The target was an HPt domain-containing protein from Geoalkalibacter, and the sequence used here may be just one domain of it. The binding site lay across a set of helices and a short loop, where a hydrophobic patch was bordered by acidic side chains.

Target sequence: MIDLKGALAALEGDRELLQDCLVLLMEDLPLRFEEMRACLAAADLNQVGRIAHTVKGSVAVVGAVSLKKAAIDLEAACEKGQVLEARERFADLWRQWEELCRFLNEENFI

The starting binder was a 124-residue nanobody: EVQLLESGGGEVQPGGSLRLSCAASGFTVSTATMSWYRQAPGKQREWVSTINRDGSTNYAESVKGRFTISRDNAKNTLYLQMSSLRAEDTAVYYCARRTISRDGGEISIVVDVWGQGTLVTVKP

This is the structural model for those sequences.
């Protein structure tokens, strides 16, 4: 689920600033996702959790409520040491991000 | 050195009008997202209005229809035209430049330059 209306509301209607944030997120998040993937393969849940916390803050800026919740769920799984749940939450987070990117590209928002 | 300097505040009767000015130096106002904020005594600072780089504008619901944000790029100055003023509009008004911060590796939106503020008092 892509929530563009929520994203605009979080930025008080500042579409240009939203676009700038989304461009930076599109540059930044793939690197963080690859970093988390490597950390998950090494079972380093502490590092996955720290990166998830940063992702949570960054996606909250654009009002991406579903992405924020997915990052919260991943962070929580990491805090509990639940490796299989963390892998599942990470895959869900990455999938939701890719859907948002596809939507933004199709709408020529970016 | 980046600076914002507000002026135009004062005392006004209910229903009156004031125009606030914000002179910018050290950067060009049309290259930034510019906002007005206000802080009433004992309250948290609250957003009032924004003008985007492309000139589009947005307003808080409490001021919509009464306040108009604008800029004069030749004078490098931001304005807030206030009309139909009410007692609840009494506050210190601040000019602000908004930018994206990557502090701590996290993307966030902050005000990176504040003016000193100008006091608007609407008499009871």

Residues are numbered sequentially along each chain, not by an antibody scheme. All structures and binding effects described here were computed, not measured.

At the start, the binder's CDR2 loop faced the target stretch from Gly13 to Asp20, while CDR3 lay over the patch around target Leu17, Cys21 and Leu24. Each design was made from the best one so far, called the reference, and compared with it. Mutations were carried forward only when a design became the new reference.

## Design 1: R53A and I109M

Together, R53A and I109M decreased the binder's predicted affinity. Binder Arg53 had formed salt bridges with target Glu16 and Asp20, while binder Ile109 had nestled among target Leu11, Leu17, Cys21 and Val61. Alanine removes the charge and methionine is more flexible than isoleucine, so either could have hurt. The mutant could not be placed reliably on the target.

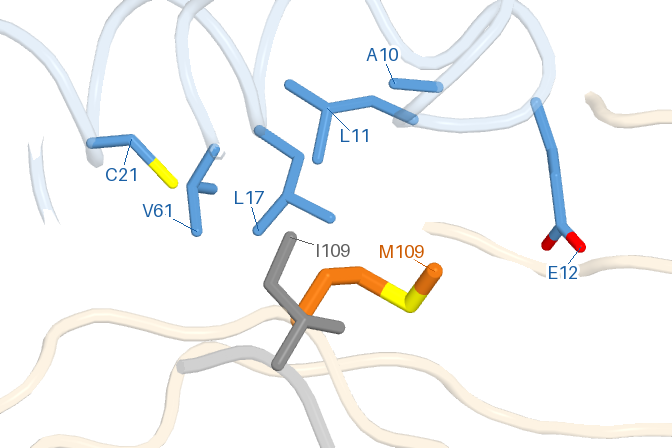
I109M is shown near target Leu11, Leu17, Cys21 and Val61, with the old side chain gray, the new one orange and target residues blue. The close-ups each come from a single predicted structure, whose polar contacts are dashed; some don't hold up in repeat predictions, and the text doesn't count them.

## Design 2: N58R and R102Y

With N58R and R102Y included, the binder was expected to underperform the reference. Binder Asn58 had hydrogen-bonded to the backbone of target Gly13, and binder Arg102 had paired with target Asp28. No dependable complex emerged, so crowding at the loop and loss of the charge pair were only possible explanations.

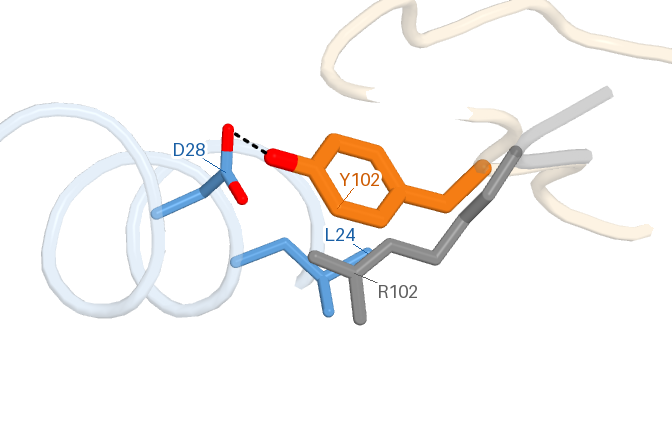
R102Y is shown beside target Leu24 and Asp28.

## Design 3: I107Q

The predicted consequence of I107Q was weakened binding. Binder Ile107 had rested against target Leu24, Leu25 and Ser58, with its backbone hydrogen-bonded to that serine. Where the glutamine would sit was uncertain, but its polar amide was probably a poor partner for the leucines.

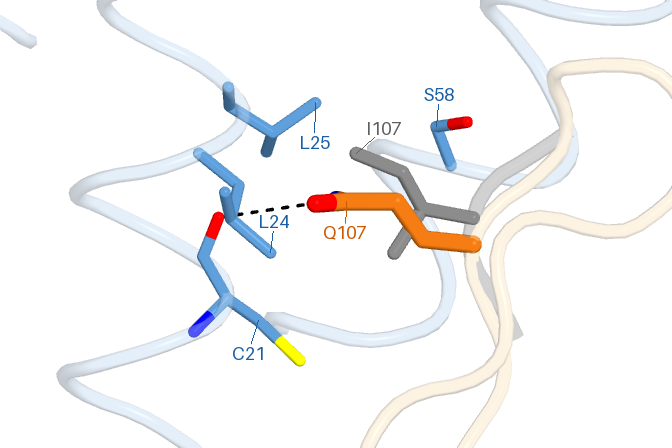
I107Q is shown with target Cys21, Leu24, Leu25 and Ser58.

## Design 4: I100G and I107G

Within CDR3, I100G and I107G lowered the computed affinity. Binder Ile100 had covered target Leu17, Asp20, Cys21 and Leu24, next to the surface held by binder Ile107. Glycines remove that hydrophobic bulk and loosen the backbone, which may be why no convincing binding arrangement was found.

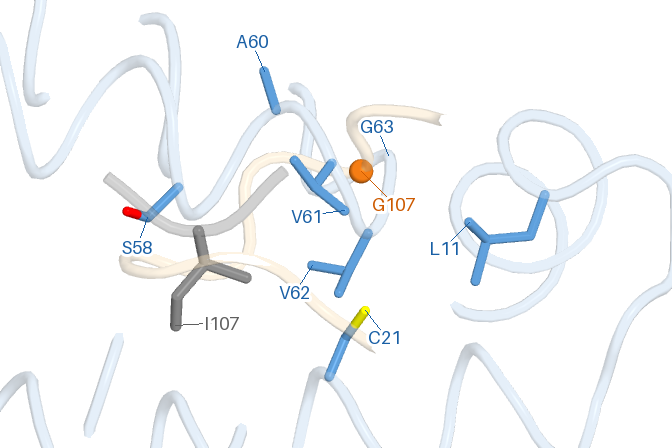
I107G is laid onto the earlier design's pose, near target Cys21, Ser58 and Val61.

## Design 5: N52S

Carrying N52S, the binder was predicted to track the reference closely. In CDR2, Asn52 had leaned against target Asp14, whereas the smaller serine hydrogen-bonded to it. Binder Trp47, in the framework, also gained a hydrogen bond to target Glu12. The new bonds brought no clear advantage, and the starting design remained the reference.

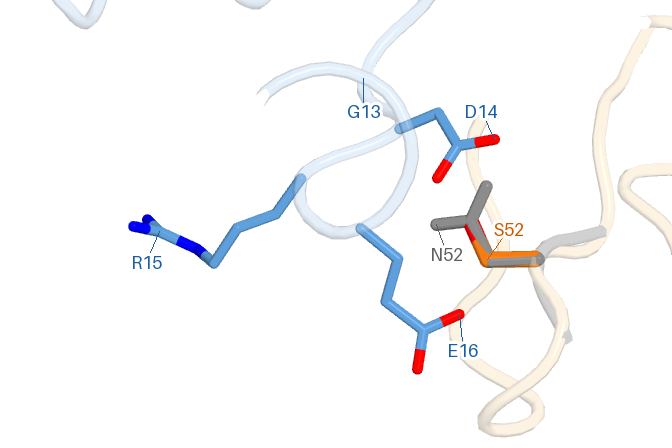
N52S is shown beside target Gly13, Asp14 and Glu16.

## Design 6: T50H

T50H resulted in stronger predicted binding. Thr50, in the binder's CDR2, had made no consistent contact with the target. Histidine reached target Glu12, lying against it and hydrogen-bonding to its backbone, so the larger polar side chain apparently bridged a gap. This design became the reference.

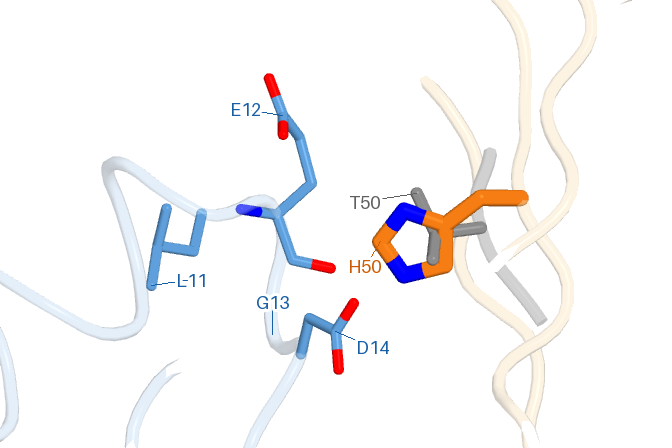
T50H is shown with target Leu11, Glu12, Gly13 and Asp14.

## Design 7: R53K and G105F

The R53K and G105F mutations sharply decreased modelled affinity. Binder Arg53 had engaged target Glu16 and Asp20, and binder Gly105 had only grazed target Asp28, Thr54 and Ser58. Lysine keeps the charge but may span those acids less well, while phenylalanine may restrict the loop. Without a trustworthy structure, neither explanation could be checked.

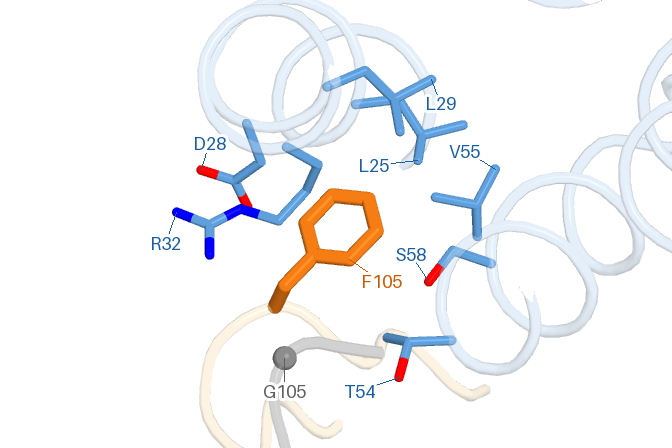
G105F is shown near target Asp28, Arg32, Thr54 and Ser58.

## Design 8: D54R and G104Y

With D54R and G104Y, the binder was expected to roughly match the reference. Binder Asp54 had sat close to the like charge of target Glu16. Arginine made a salt bridge there instead, but the backbone hydrogen bond was lost. Binder Tyr104 only brushed target Thr54, as the glycine had. Gains and losses may have cancelled, and neither mutation was kept.

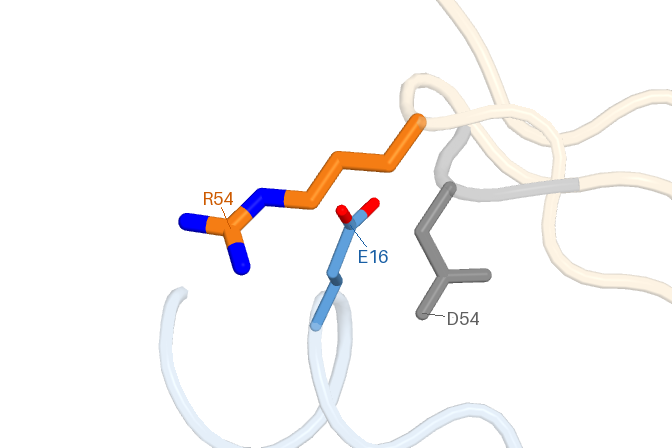
D54R is shown next to target Glu16.

## Design 9: R98W and G105Q

The computed effect of R98W and G105Q was weaker binding. Binder Arg98, in CDR3, had formed a salt bridge with target Glu12 and a hydrogen bond to the backbone of target Leu11, while binder Gly105 had made little contact. Tryptophan cannot supply that charge, but the mutant's placement was unresolved, and the glutamine may also have contributed.

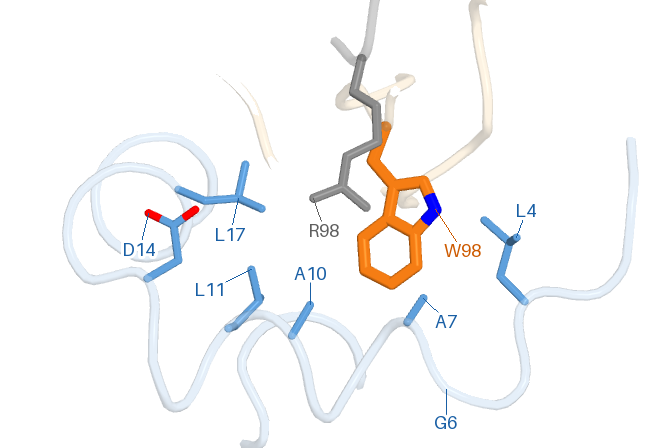
R98W is shown near target Ala10, Leu11, Asp14 and Leu17.

## Design 10: I100K and E106Q

Introducing I100K and E106Q reduced predicted affinity. Binder Lys100 still touched target Asp20 and Leu24, but it lost the isoleucine's contacts with Leu17 and Cys21 and formed no salt bridge. Binder Gln106 met target Gly57 just as the glutamate had. Poorer hydrophobic coverage seemed the likelier cause, though the mutations were not tested separately.

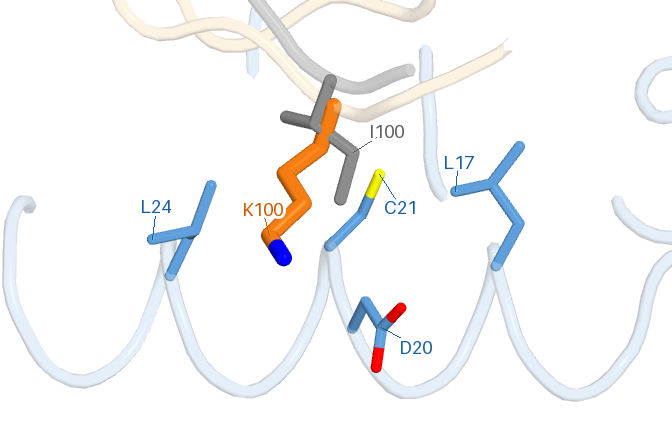
I100K is shown with target Leu17, Asp20, Cys21 and Leu24.

## Design 11: N58R and R102G

A binder containing N58R and R102G was predicted to fall far short of the reference. In that reference, binder Asn58 lay against target Glu12, and binder Arg102 against target Leu24. The pair added bulk at one end of the interface and removed a side chain at the other. The resulting complex was too uncertain to show which mattered.

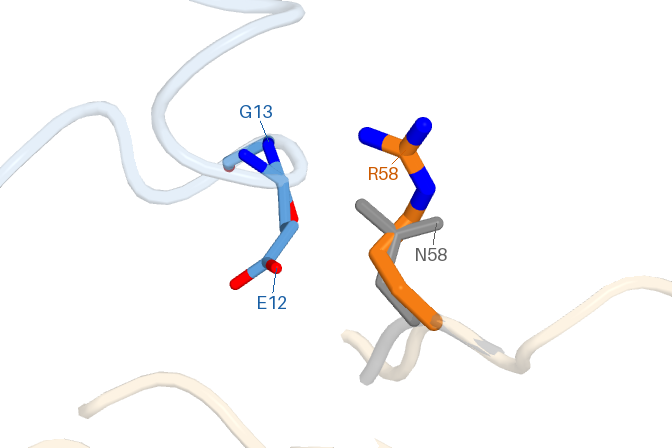
N58R is shown beside target Glu12 and Gly13.

## Design 12: T33Y and N52S

The predicted consequence of T33Y and N52S was greatly strengthened binding. In CDR1, Thr33 had hydrogen-bonded to target Asp14. Tyrosine instead lay against target Leu17 and hydrogen-bonded to Asp20, a natural role for a ring tipped with a hydroxyl. Binder Ser52 hydrogen-bonded to target Asp14, which the asparagine had simply touched, and also contacted Glu16.

N52S alone had changed little in an earlier background, which suggests that the tyrosine drove the gain or that the two cooperated. Both mutations joined T50H in the new reference.

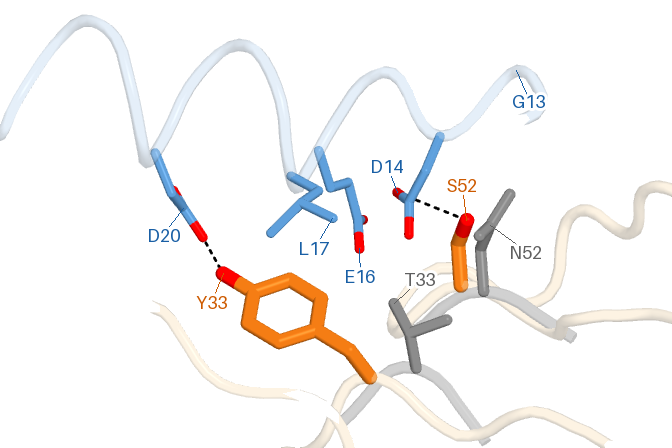
T33Y and N52S are shown with target Asp14, Glu16, Leu17 and Asp20.

## Design 13: I107D

I107D greatly decreased the binder's computed affinity. Binder Ile107 had contacted target Leu24, Leu25, Asp28 and Ser58. No reliable structure was obtained, but aspartate would put a negative charge against leucines and beside another acid. As with glutamine earlier, losing a hydrophobic side chain here appeared costly.

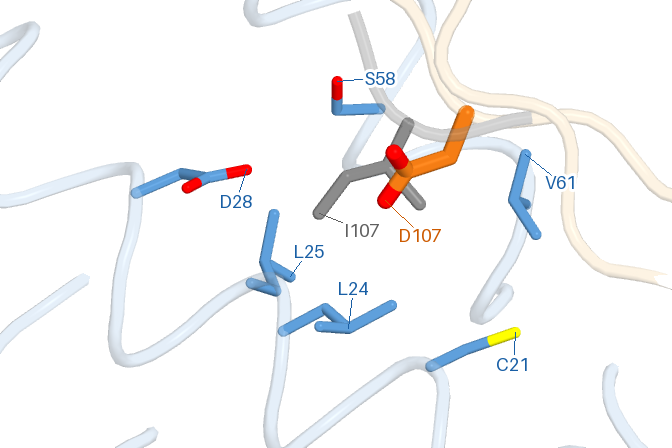
I107D is shown among target Leu24, Leu25, Asp28 and Ser58.

## Design 14: R102Y

With R102Y as its only new mutation, the binder was expected to trail the reference by a wide margin. Binder Arg102 had stretched along target Leu24 and formed salt bridges with Glu27 and Asp28. Tyrosine touched and hydrogen-bonded to Asp28 alone, and binder Ile107 lost its contact with that target residue. A neutral hydroxyl was apparently no substitute for arginine at this acidic edge.

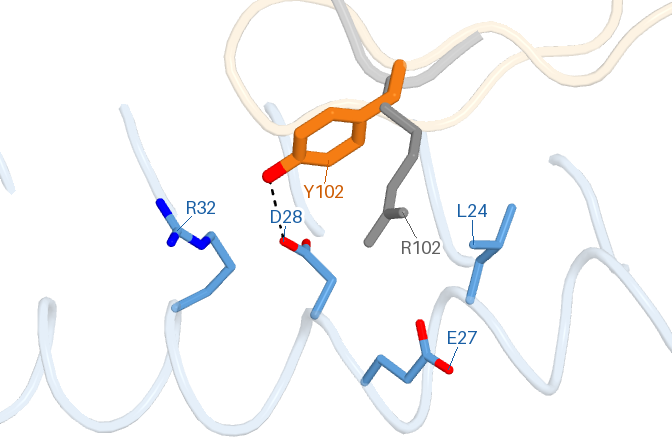
R102Y is shown near target Leu24, Glu27 and Asp28.

## Design 15: H50Y and G105E

H50Y and G105E led to much weaker modelled binding. Binder Tyr50 traded the histidine's hydrogen bond to the backbone of target Glu12 for bonds to the backbones of Gly13 and Asp14, while binder Asn58 shifted from target Gly13 to Glu12. Binder Glu105 formed a salt bridge with target Arg32, which the glycine had only skimmed, but also approached the like charge of target Glu35. These mixed changes did not clearly explain so large a loss.

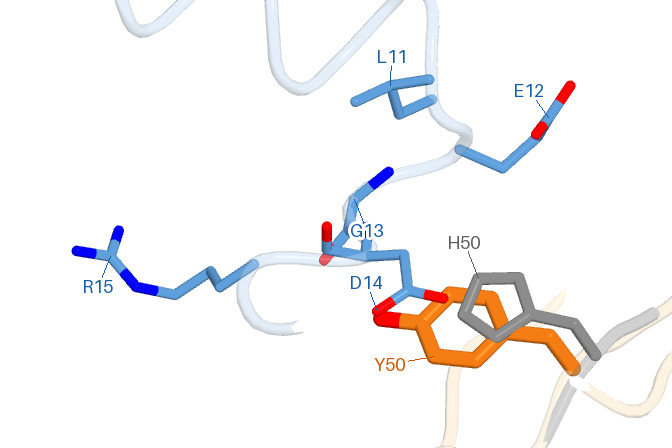
H50Y is shown beside target Glu12, Gly13 and Asp14.

## Design 16: R98N and R102K

Within the binder, R98N and R102K cut predicted affinity steeply. Binder Asn98 lost the salt bridge to target Glu12 and found no lasting contact. Binder Lys102 hardly reached target Leu24 and Asp28, and the arginine's salt bridges were gone. The lost charge pairs probably explained the decline, though each mutation's share was unknown.

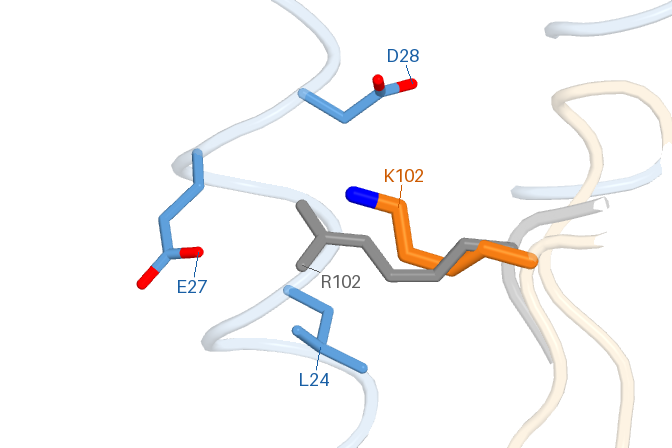
R102K is shown with target Leu24, Glu27 and Asp28.

## Design 17: G105F and E106F

With G105F and E106F in place, the binder was predicted to perform far below the reference. Binder Phe105 turned glancing contacts into firmer ones with target Arg32 and Thr54, and its backbone hydrogen-bonded to target Ser58. Binder Phe106 kept contact with target Gly57 but lost Thr54. The contacts alone did not account for the drop; perhaps the loop needed glycine's backbone freedom.

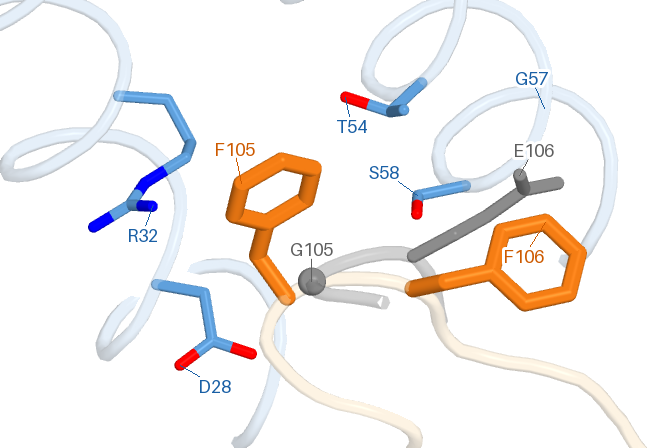
G105F and E106F are shown near target Arg32, Thr54, Gly57 and Ser58.

## Design 18: D54R

The computed result of D54R alone was weakened binding. Binder Arg54 again replaced a like-charge contact with a salt bridge to target Glu16, but binder Arg53 lost its own bridge to that residue. Binder Ser52 switched its hydrogen bond from target Asp14 to Glu16, and binder Asn58 lost its bond to target Gly13. The adjacent arginines may have competed here, and in neither background did the new salt bridge bring a predicted gain.

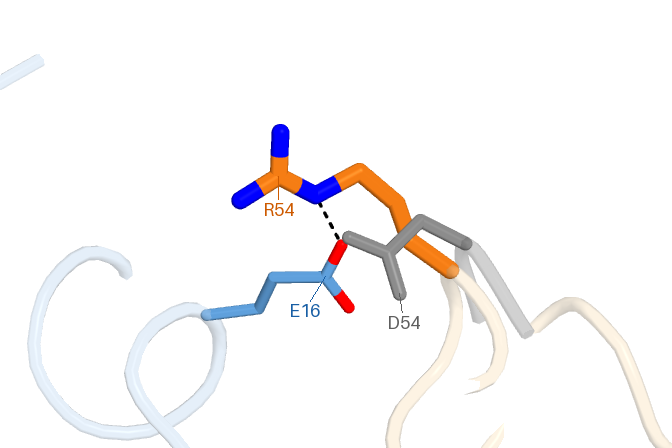
D54R is shown beside target Glu16.

## Design 19: H50T and E106L

The H50T and E106L pair decreased expected affinity. Back as threonine, binder position 50 lost its hydrogen bond to the backbone of target Glu12 and made only faint contact with Glu12 and Asp14. Binder Leu106 kept the glutamate's contacts with target Thr54 and Gly57 and added Ser58. Design 6 points to the lost histidine as a likely cause, although a cost from leucine could not be excluded.

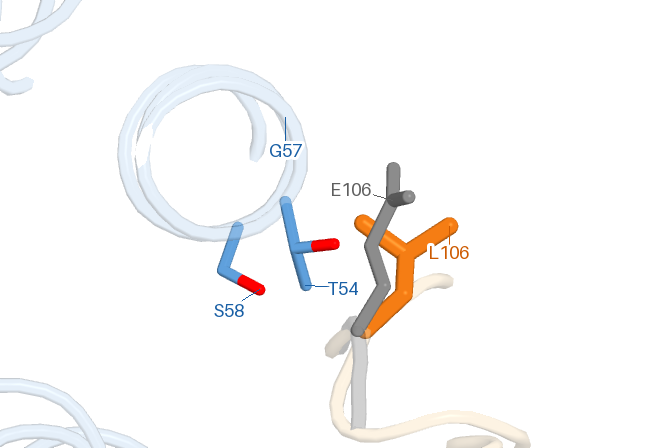
E106L is shown with target Thr54, Gly57 and Ser58.

## What this target wants

The best design overall was design 12, which carried T33Y, T50H and N52S. It was predicted to bind far better than the start, and its interface was modelled with confidence.

Final sequence: EVQLLESGGGEVQPGGSLRLSCAASGFTVSTAYMSWYRQAPGKQREWVSHISRDGSTNYAESVKGRFTISRDNAKNTLYLQMSSLRAEDTAVYYCARRTISRDGGEISIVVDVWGQGTLVTVKP

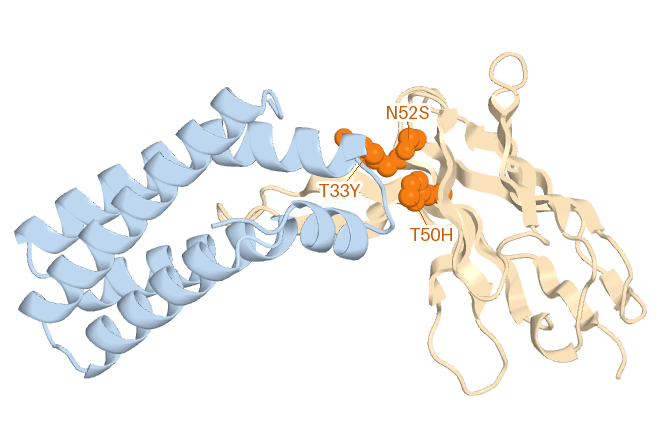
The whole final complex is shown with the target pale blue, the binder pale orange and the side chains changed by T33Y, T50H and N52S as orange spheres.

The predictions favored a hydrophobic center, with binder Ile100, Ile107 and Ile109 covering the target's leucines, Cys21 and Val61. The evidence was clearest at position 107, where polar and acidic replacements each hurt on their own. Around that center, they favored binder arginines facing target acids: Arg53 at Glu16 and Asp20, Arg98 at Glu12, and Arg102 at Glu27 and Asp28. Of these arginines, only Arg102 was tested alone.

The predicted gains came in CDR1 and CDR2, from side chains that combined close contact with hydrogen bonding. Binder His50 reached the target loop, and Tyr33, introduced alongside the small Ser52, reached the adjoining helix.

The predictions argued against stripping out the binder's isoleucines, replacing its interface arginines even with lysine, or adding another arginine at position 54. Binder Gly105 also looked best left alone, since every design that replaced it fared worse, though always with a second mutation present.